# Reading a nanobody interface on a folate-pathway kinase

The surface this nanobody covers lies near the target's C-terminus, where helical stretches, loops and a little strand come together. The target is 2-amino-4-hydroxy-6-hydroxymethyldihydropteridine pyrophosphokinase from Burkholderiales.

Target sequence: MSAAGAAAYIGIGANLGDARGNVQRAMLRLDKLKDTKLTGQSSLFRTAPVDADGDDYINAVARIETRLPPDQLLQELQALELEFGRERPYLNAPRTLDLDILLYGQQTILTDVLNVPHPRLTQRAFALIPLLQIDPFIAIPGMGAAHEFIPGIAAQAIQKL

Starting nanobody: DVQLQESGGGSVQAGGSLTLSCTASGLTSSINFFGWYRQAPGKERELIATIILDDLKYYKDSVQGRFIITRDNTGDNTKSTVTLQMNRLKPEDTAVYYCNTIEIGRPGETWGQGTRVTVSS

In silico complex, binder last:
């Protein structure tokens, strides 16, 4: 890796406790990660839970510039989730904070623990819309321009806060 | 149904200016994406300027600083006019220009019929 970092896009979601506050605090904490700085923030959005019981989700996307390799970035994000008190007492339990790597530069990453581009990025309004708010011209490796997928998710319920 | 009507295309000399207009009707109060696309001869249609969500404006690098997108929502919430002010035009800007909108909460997207812009040397 050269001295320049890579642009990465992080999906942020919360639906437990102070969900709006948790998303906002997580957004700001991304700027404190090793070799990483926050370079863009979406608005917050409210959506219905996809695969879990509980309250509505609050979602956002962050753009970061990072010199961390993808596996190390994943480790830092998982540590941050634990710091926010992630709890799964049963399958599909509500979570305090979810952090997902949606994109990492223009790389395709397919490992046992990390899939980038995130496999459901183009299928979920709560990820795609905030991504496009930050970077409407972004391309998704192997799939083309992200904005071309909006018609397919336009019917999903989502509210900008 | 949303309907889009484009106008303002034509022929100009290099260095000249044109203003394209797109009048949208039948809009609802939802999250909207408005875009100007162009399709040059033999090329794929490309997004060149967009207004999204909270009136945020974005431009493809090839038009940044020369093109200005604006949106006017005054009056009726079901209507909007989106314009593309095109300055310092180059022969490479020759294309059919299309207006597009997507309303979140409704399936699909709406396209205008296209308006031709020709820039000669």
């Amino acid at each position: 890796m050269s001295a320049a970092g890579a642009a990465a896009y992080i999906g942020i979601g919360a639906n437990l406790g102070d969900a709006r506050g948790n998303v906002q605090r997580a957004m700001l904490r991304l700027d404190k990660l090793k070799d990483t700085k926050l370079t863009g923030q979406s608005s917050l959005f409210r959506t219905a839970p996809v695969d879990a019981d509980g309250d509505d989700y609050i979602n956002a996307v962050a753009r970061i510039e990072t010199r961390l390799p993808p596996d190390q970035l994943l480790q830092e994000l998982q540590a941050l989730e634990l710091e926010f008190g992630r709890e799964r007492p049963y399958l599909n339990a509500p979570r305090t904070l979810d952090l997902d790597i949606l994109l990492y530069g223009q790389q395709t990453i397919l490992t046992d623990v990390l899939n980038v581009p995130h496999p459901r990025l183009t299928q979920r309004a709560f990820a795609l819309i905030p991504l496009l708010q930050i970077d409407p011209f972004i391309a998704i490796p192997g799939m083309g321009a992200a904005h071309e997928f909006i018609p397919g998710i336009a019917a999903q319920a989502i509210q900008k806060l | 149904d949303v309907q889009l009507q484009e106008s303002g295309g034509g022929s100009v000399q290099a260095g000249g200016s044109l203003t394209l207009s797109c009048t949208a009707s039948g809009l609802t109060s939802s999250i909207n994406f408005f875009g100007w696309y162009r399709q040059a001869p033999g090329k794929e249609r490309e997004l060149i300027a967009t207004i999204i969500l909270d009136d945020l404006k974005y431009y493809k690098d090839s038009v940044q600083g020369r093109f200005i997108i604006t949106r006017d929502n005054t009056g009726d919430n079901t209507k909007s006019t989106v314009t593309l002010q095109m300055n310092r035009l180059k022969p490479e800007d020759t294309a059919v220009y299309y207006c597009n909108t997507i309303e979140i909460g409704r399936p699909g997207e709406t396209w205008g019929q296209g308006t031709r812009v020709t820039v000669s040397s």

All structures and binding outcomes here are computed predictions, with nothing measured. Numbering runs sequentially along each chain, without an antibody scheme. Every mutation is in the binder, whose variable loops are CDR1, CDR2 and CDR3. Each design is made from and compared with the current lead, initially the starting nanobody.

## F33->K and Y58->L

Q: What happens with lysine at CDR1 position 33 and leucine at CDR2 position 58?

A: The design is predicted to bind far worse and has no reliable pose. In the lead, F33 rests on target I129, while Y58 lies against target P136 and F137 and hydrogen-bonds to the target Q133 backbone. A charge beside isoleucine or the missing hydroxyl could be responsible.

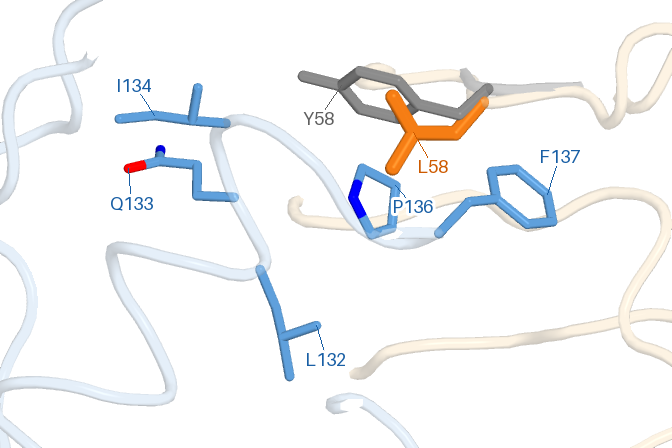
Y58->L laid onto the earlier pose near target Q133, P136 and F137, with the old side chain gray, the new one orange and target residues blue. Throughout, dashed lines are the polar contacts of just the one model drawn; only those that persist from model to model count as bonds in the text.

## L53->G

Q: How does removing this CDR2 side chain affect the interface?

A: The modelled interface deteriorates sharply, leaving no dependable placement. L53 sits against target Q133 and K160. Glycine gives up that packing and makes the loop more flexible, both plausible costs.

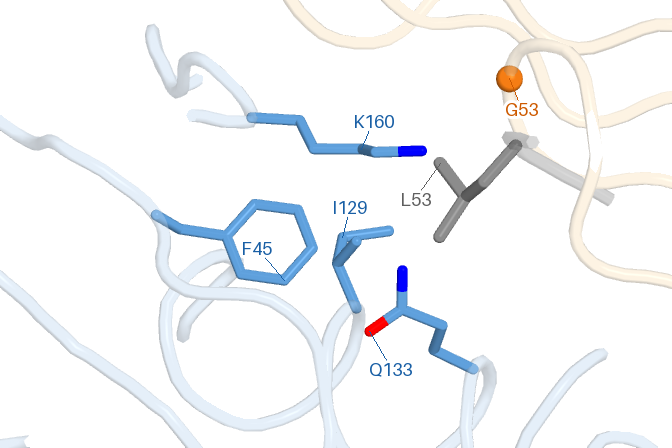
L53->G with target F45, I129, Q133 and K160.

## I102->V and G108->L

Q: What if one CDR3 residue shrinks while another grows?

A: Predicted binding is worse, and the pose becomes uncertain. I102 covers target I150 and P151, while G108 only grazes target P151 and A154. Valine may underfill the first site, or leucine may crowd the second.

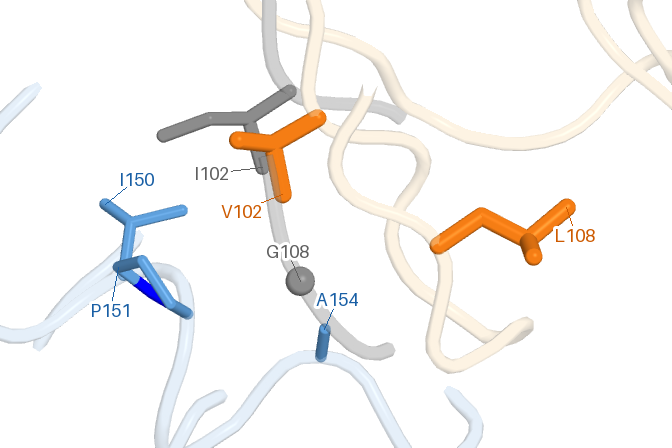
I102->V and G108->L with target I150, P151 and A154.

## Y58->D

Q: How does aspartate fare at CDR2 position 58?

A: This design is predicted to bind far worse, with no trustworthy pose. Tyrosine supplies a hydrogen bond to the target Q133 backbone and nonpolar contact with target P136 and F137. Aspartate normally cannot donate that bond, and its charge probably suits those rings poorly.

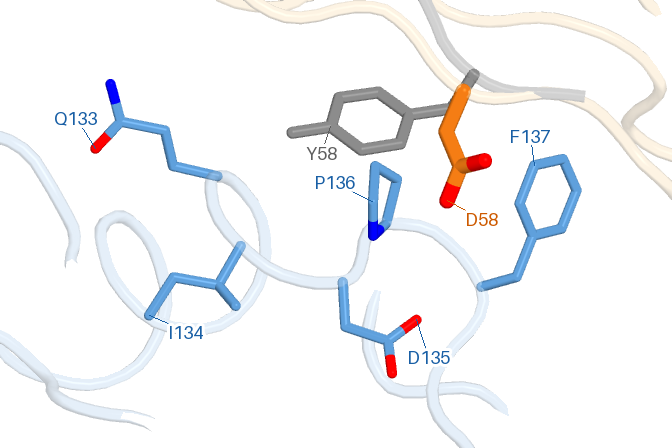
Y58->D with target Q133, D135, P136 and F137.

## L56->I and I104->L

Q: What comes of exchanging leucine and isoleucine in CDR2 and CDR3?

A: The modelled interface deteriorates. I56 keeps the contact with target Q133, but L104 leaves target I129 and only brushes target A154 and its neighbours. Binder F33 gains target I150, yet binder D54 loses its salt bridge to target K160. Branching alone appears able to shift the fit.

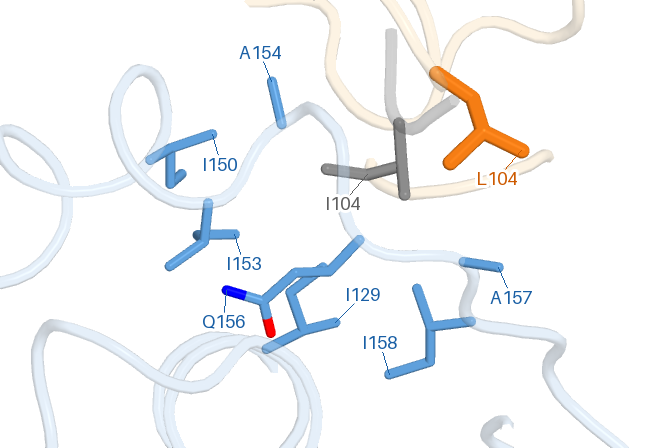
I104->L with target I129, A154, Q156, A157 and I158.

## L56->N

Q: What does a polar amide do at CDR2 position 56?

A: The design is predicted to bind better and becomes the current lead. Leucine presses against target Q133, whereas asparagine scarcely reaches it. The contacts do not explain the gain, though an amide may be more comfortable beside glutamine and water.

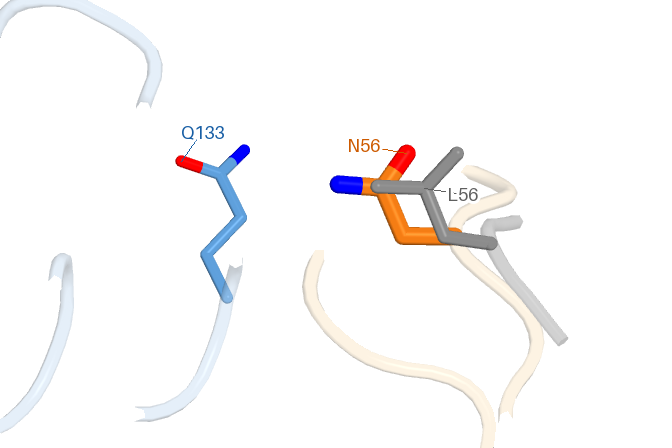
L56->N with target Q133.

## Y58->N and P107->G

Q: What follows from asparagine in CDR2 together with glycine in CDR3?

A: The modelled interface improves greatly, and both mutations are carried forward. N58 lies against target P136 and F137. Tyrosine's hydrogen bond to the target Q133 backbone disappears, but binder N56 now makes one. Binder I52 moves from target P136 to L132, and binder F33 leaves target I129.

In CDR3, proline's contact with target A155 gives way to a backbone hydrogen bond between G107 and target A154. Glycine has the backbone NH that proline lacks, which may help, although neither mutation can be credited separately.

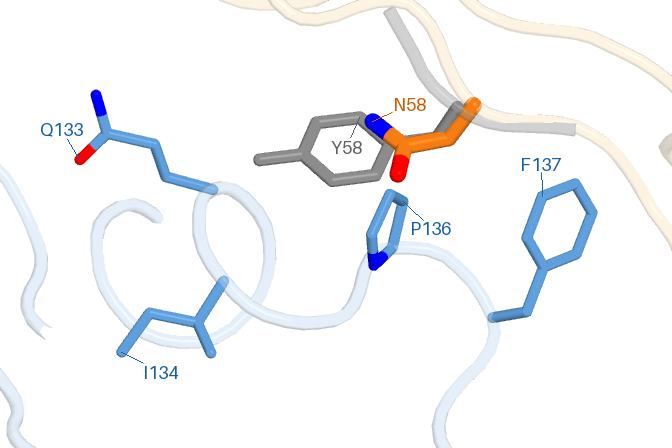
Y58->N with target Q133, I134, P136 and F137.

## L53->Q and G105->F

Q: How does the binder respond to glutamine in CDR2 and phenylalanine in CDR3?

A: Predicted binding falls steeply, and no convincing pose emerges. In the current lead, L53 nestles against target F45, Q133 and K160, and G105 bonds backbone to backbone with target A154. Glutamine may be too polar for its site, or phenylalanine may distort the loop.

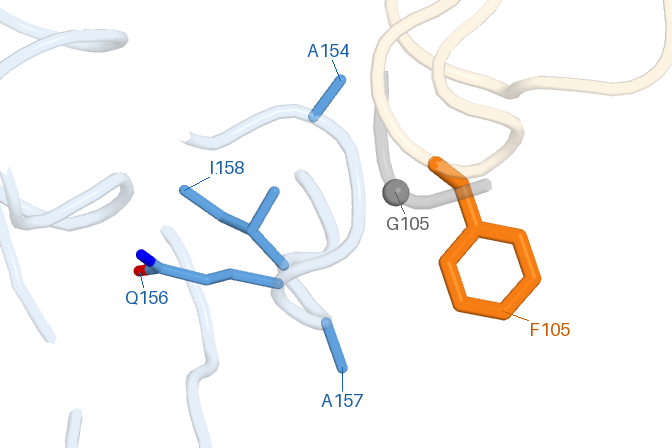
G105->F with target A154, Q156, A157 and I158.

## T50->H

Q: What is the effect of histidine at CDR2 position 50?

A: The design is predicted to bind far worse. Threonine sits on target P136, while histidine only skims target P136 and H147. Binder framework residues Y37 and L47 lose their packing on target H147 and F137, respectively. Despite new contacts elsewhere, the larger ring seems to unseat this region.

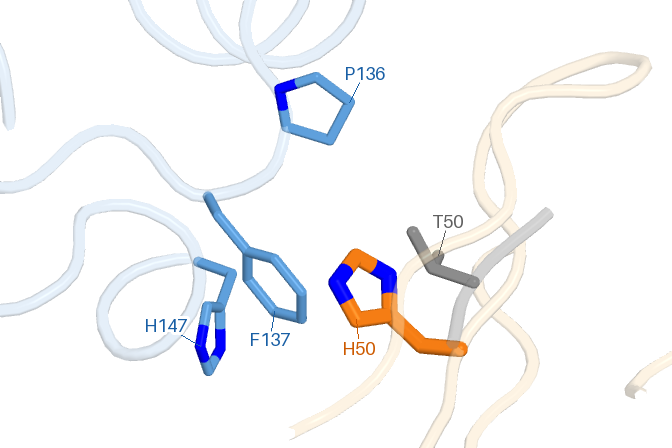
T50->H with target P136, F137 and H147.

## E103->F and E109->S

Q: What happens when these CDR3 glutamates become neutral?

A: The modelled interface deteriorates. F103, like the glutamate, hardly meets target A154, so its ring adds little contact. S109 appears too short to keep E109's hold on target P151. Binder I31 gains target I158 and Q159, but binder R106 loses its backbone bond to target A154.

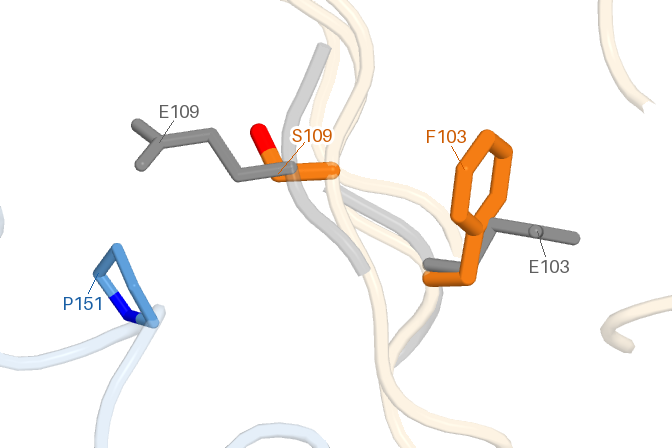
E103->F and E109->S with target P151.

## T50->I

Q: How does a branched, nonpolar residue behave at position 50?

A: Predicted binding is worse. Isoleucine touches target P136 just as threonine does, and CDR1 gains contacts, but binder R106 again loses its bond to target A154. The local contact leaves the result unexplained; as with histidine, extra size may shift the binder.

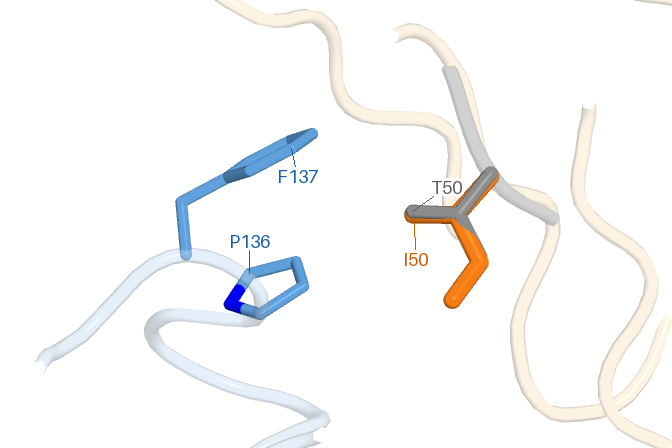
T50->I with target P136 and F137.

## T50->Y and I104->M

Q: What about tyrosine in CDR2 paired with methionine in CDR3?

A: The modelled interface deteriorates badly. Y50 keeps target P136, adds target F137 and hydrogen-bonds to the target L132 backbone. However, binder Y37, I52 and N56 lose contacts with target H147, L132 and Q133, respectively, and M104 trades target I129 for A154. New bonds at one position may not repay the disruption around it.

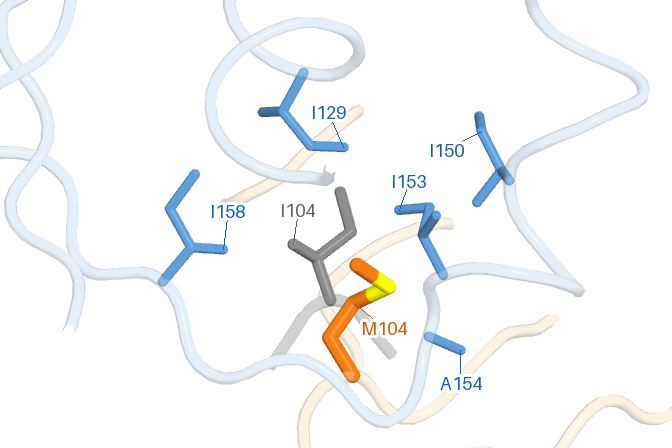
I104->M with target I129, I150, A154 and I158.

## L53->V and G105->I

Q: What do valine in CDR2 and isoleucine in CDR3 bring?

A: This design is predicted to bind far worse. The shorter V53 retains target Q133 and K160 but no longer reaches target F45. I105 keeps its backbone bond to target A154 and adds contact with target I158, yet binder N56 and R106 lose their hydrogen bonds and binder E109 leaves target P151. Either mutation could be the cause.

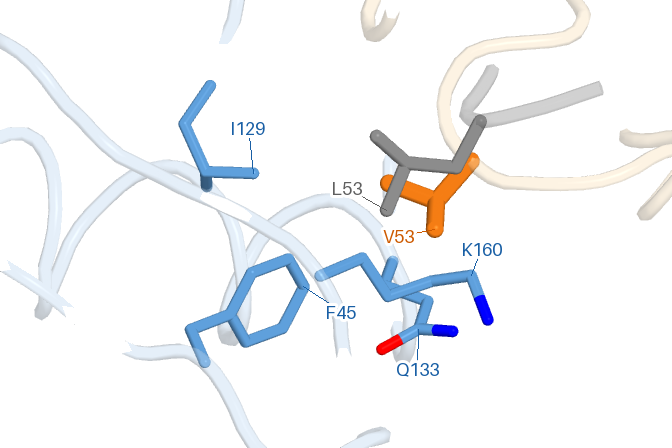
L53->V with target F45, I129, Q133 and K160.

## I31->L and R106->V

Q: How do leucine in CDR1 and valine in CDR3 change things?

A: The modelled interface improves, making this design the current lead. I31 only grazes target I158, whereas L31 lies along target I158, Q159 and K160. V106 preserves arginine's backbone bond to target A154, which needs no particular side chain. Leucine's different reach is a plausible explanation, but valine may contribute too.

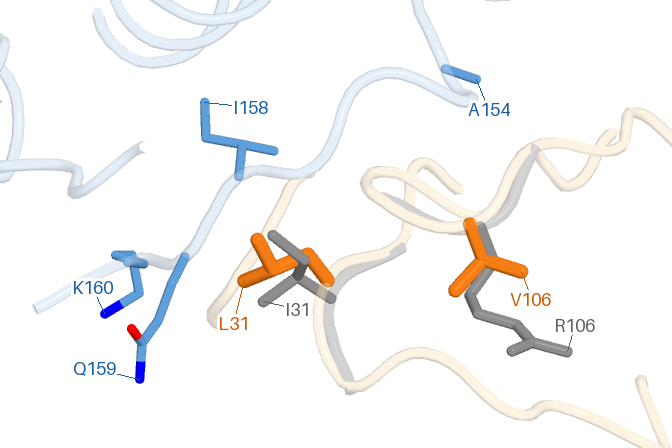
I31->L and R106->V with target A154, I158, Q159 and K160.

## I52->R and N58->S

Q: What results from placing arginine and serine in CDR2?

A: The design is predicted to bind much worse. Isoleucine's packing on target L132 gives way to glancing arginine contacts, and S58 keeps target P136 but loses target F137. Binder L31 also slips off the target's tail. A long, charged side chain probably fits this largely nonpolar area poorly, though serine may share the blame.

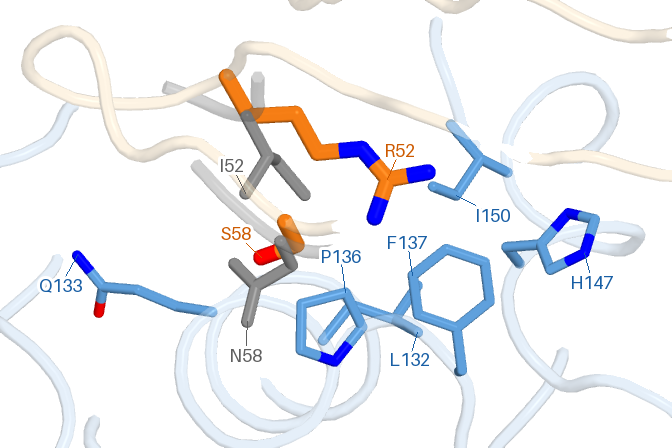
I52->R and N58->S with target L132, P136, F137, H147 and I150.

## I104->D and G107->V

Q: How does CDR3 take to aspartate and valine?

A: Predicted binding drops sharply, with no credible pose. In the current lead, I104 rests on target I129 and G107 bonds to the target A154 backbone. Aspartate would put charge against a hydrocarbon, while valine may restrict the backbone shape that glycine allows.

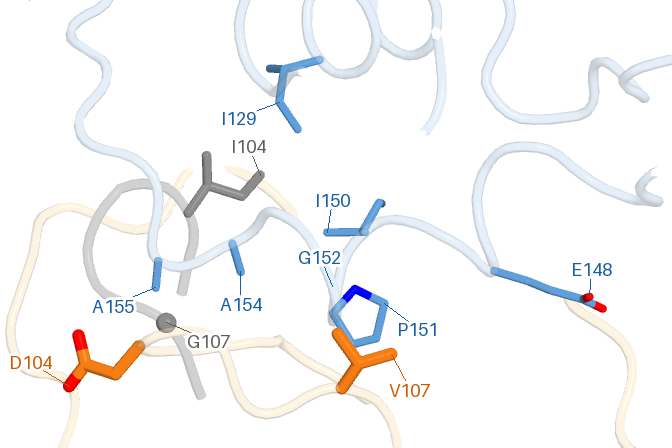
I104->D and G107->V laid onto the earlier pose near target I129, I150, P151 and A154.

## N56->D and G105->L

Q: What happens with aspartate in CDR2 and leucine in CDR3?

A: The modelled interface deteriorates severely. D56, lacking asparagine's donor group, loses the bond to the target Q133 backbone. L105 keeps its bond to target A154 and reaches target A157, but binder V106 loses its own bond and binder L31 leaves target I158 and Q159. The mutations' effects cannot be separated.

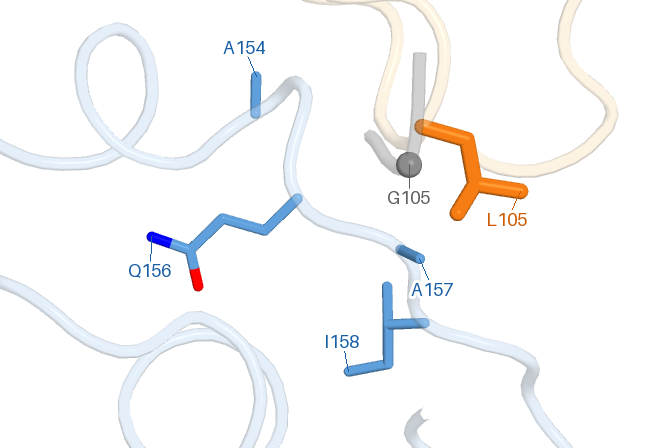
G105->L with target A154, Q156, A157 and I158.

## The resulting design

The best design overall carries I31->L, L56->N, Y58->N, R106->V and P107->G. It has a confidently modelled interface and is predicted to bind far better than the start.

Final nanobody: DVQLQESGGGSVQAGGSLTLSCTASGLTSSLNFFGWYRQAPGKERELIATIILDDNKNYKDSVQGRFIITRDNTGDNTKSTVTLQMNRLKPEDTAVYYCNTIEIGVGGETWGQGTRVTVSS

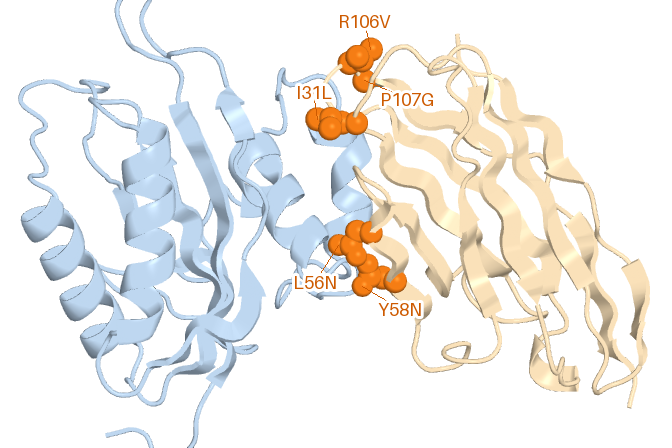
The final complex, with the target pale blue, the binder pale orange and side chains that differ from the start as orange spheres.

## What this target wants

The predictions favor closely fitted nonpolar side chains: binder L53 on target F45, I129 and Q133, I52 on L132, I104 on I129, F33 and I102 on I150, and L31 along the tail from I158 to K160. Binder framework residues Y37, L47 and K60 cover target H147 and F137.

They also favor precise polar features: small binder T50 against target P136, neutral N56 bonding to the Q133 backbone, N58 beside P136 and F137, and D54 pairing with K160. Binder G105, V106 and G107 engage target A154 through their backbones, while E109 rests on target P151.

The clearest things to avoid, each tried alone, are larger residues at binder position 50, glycine at 53 and aspartate at 58. Paired mutations also caution against replacing I104, G105 or G107, or adding charge at 33, 52 or 56. Extra contacts appear most useful when the surrounding packing and backbone bonds survive.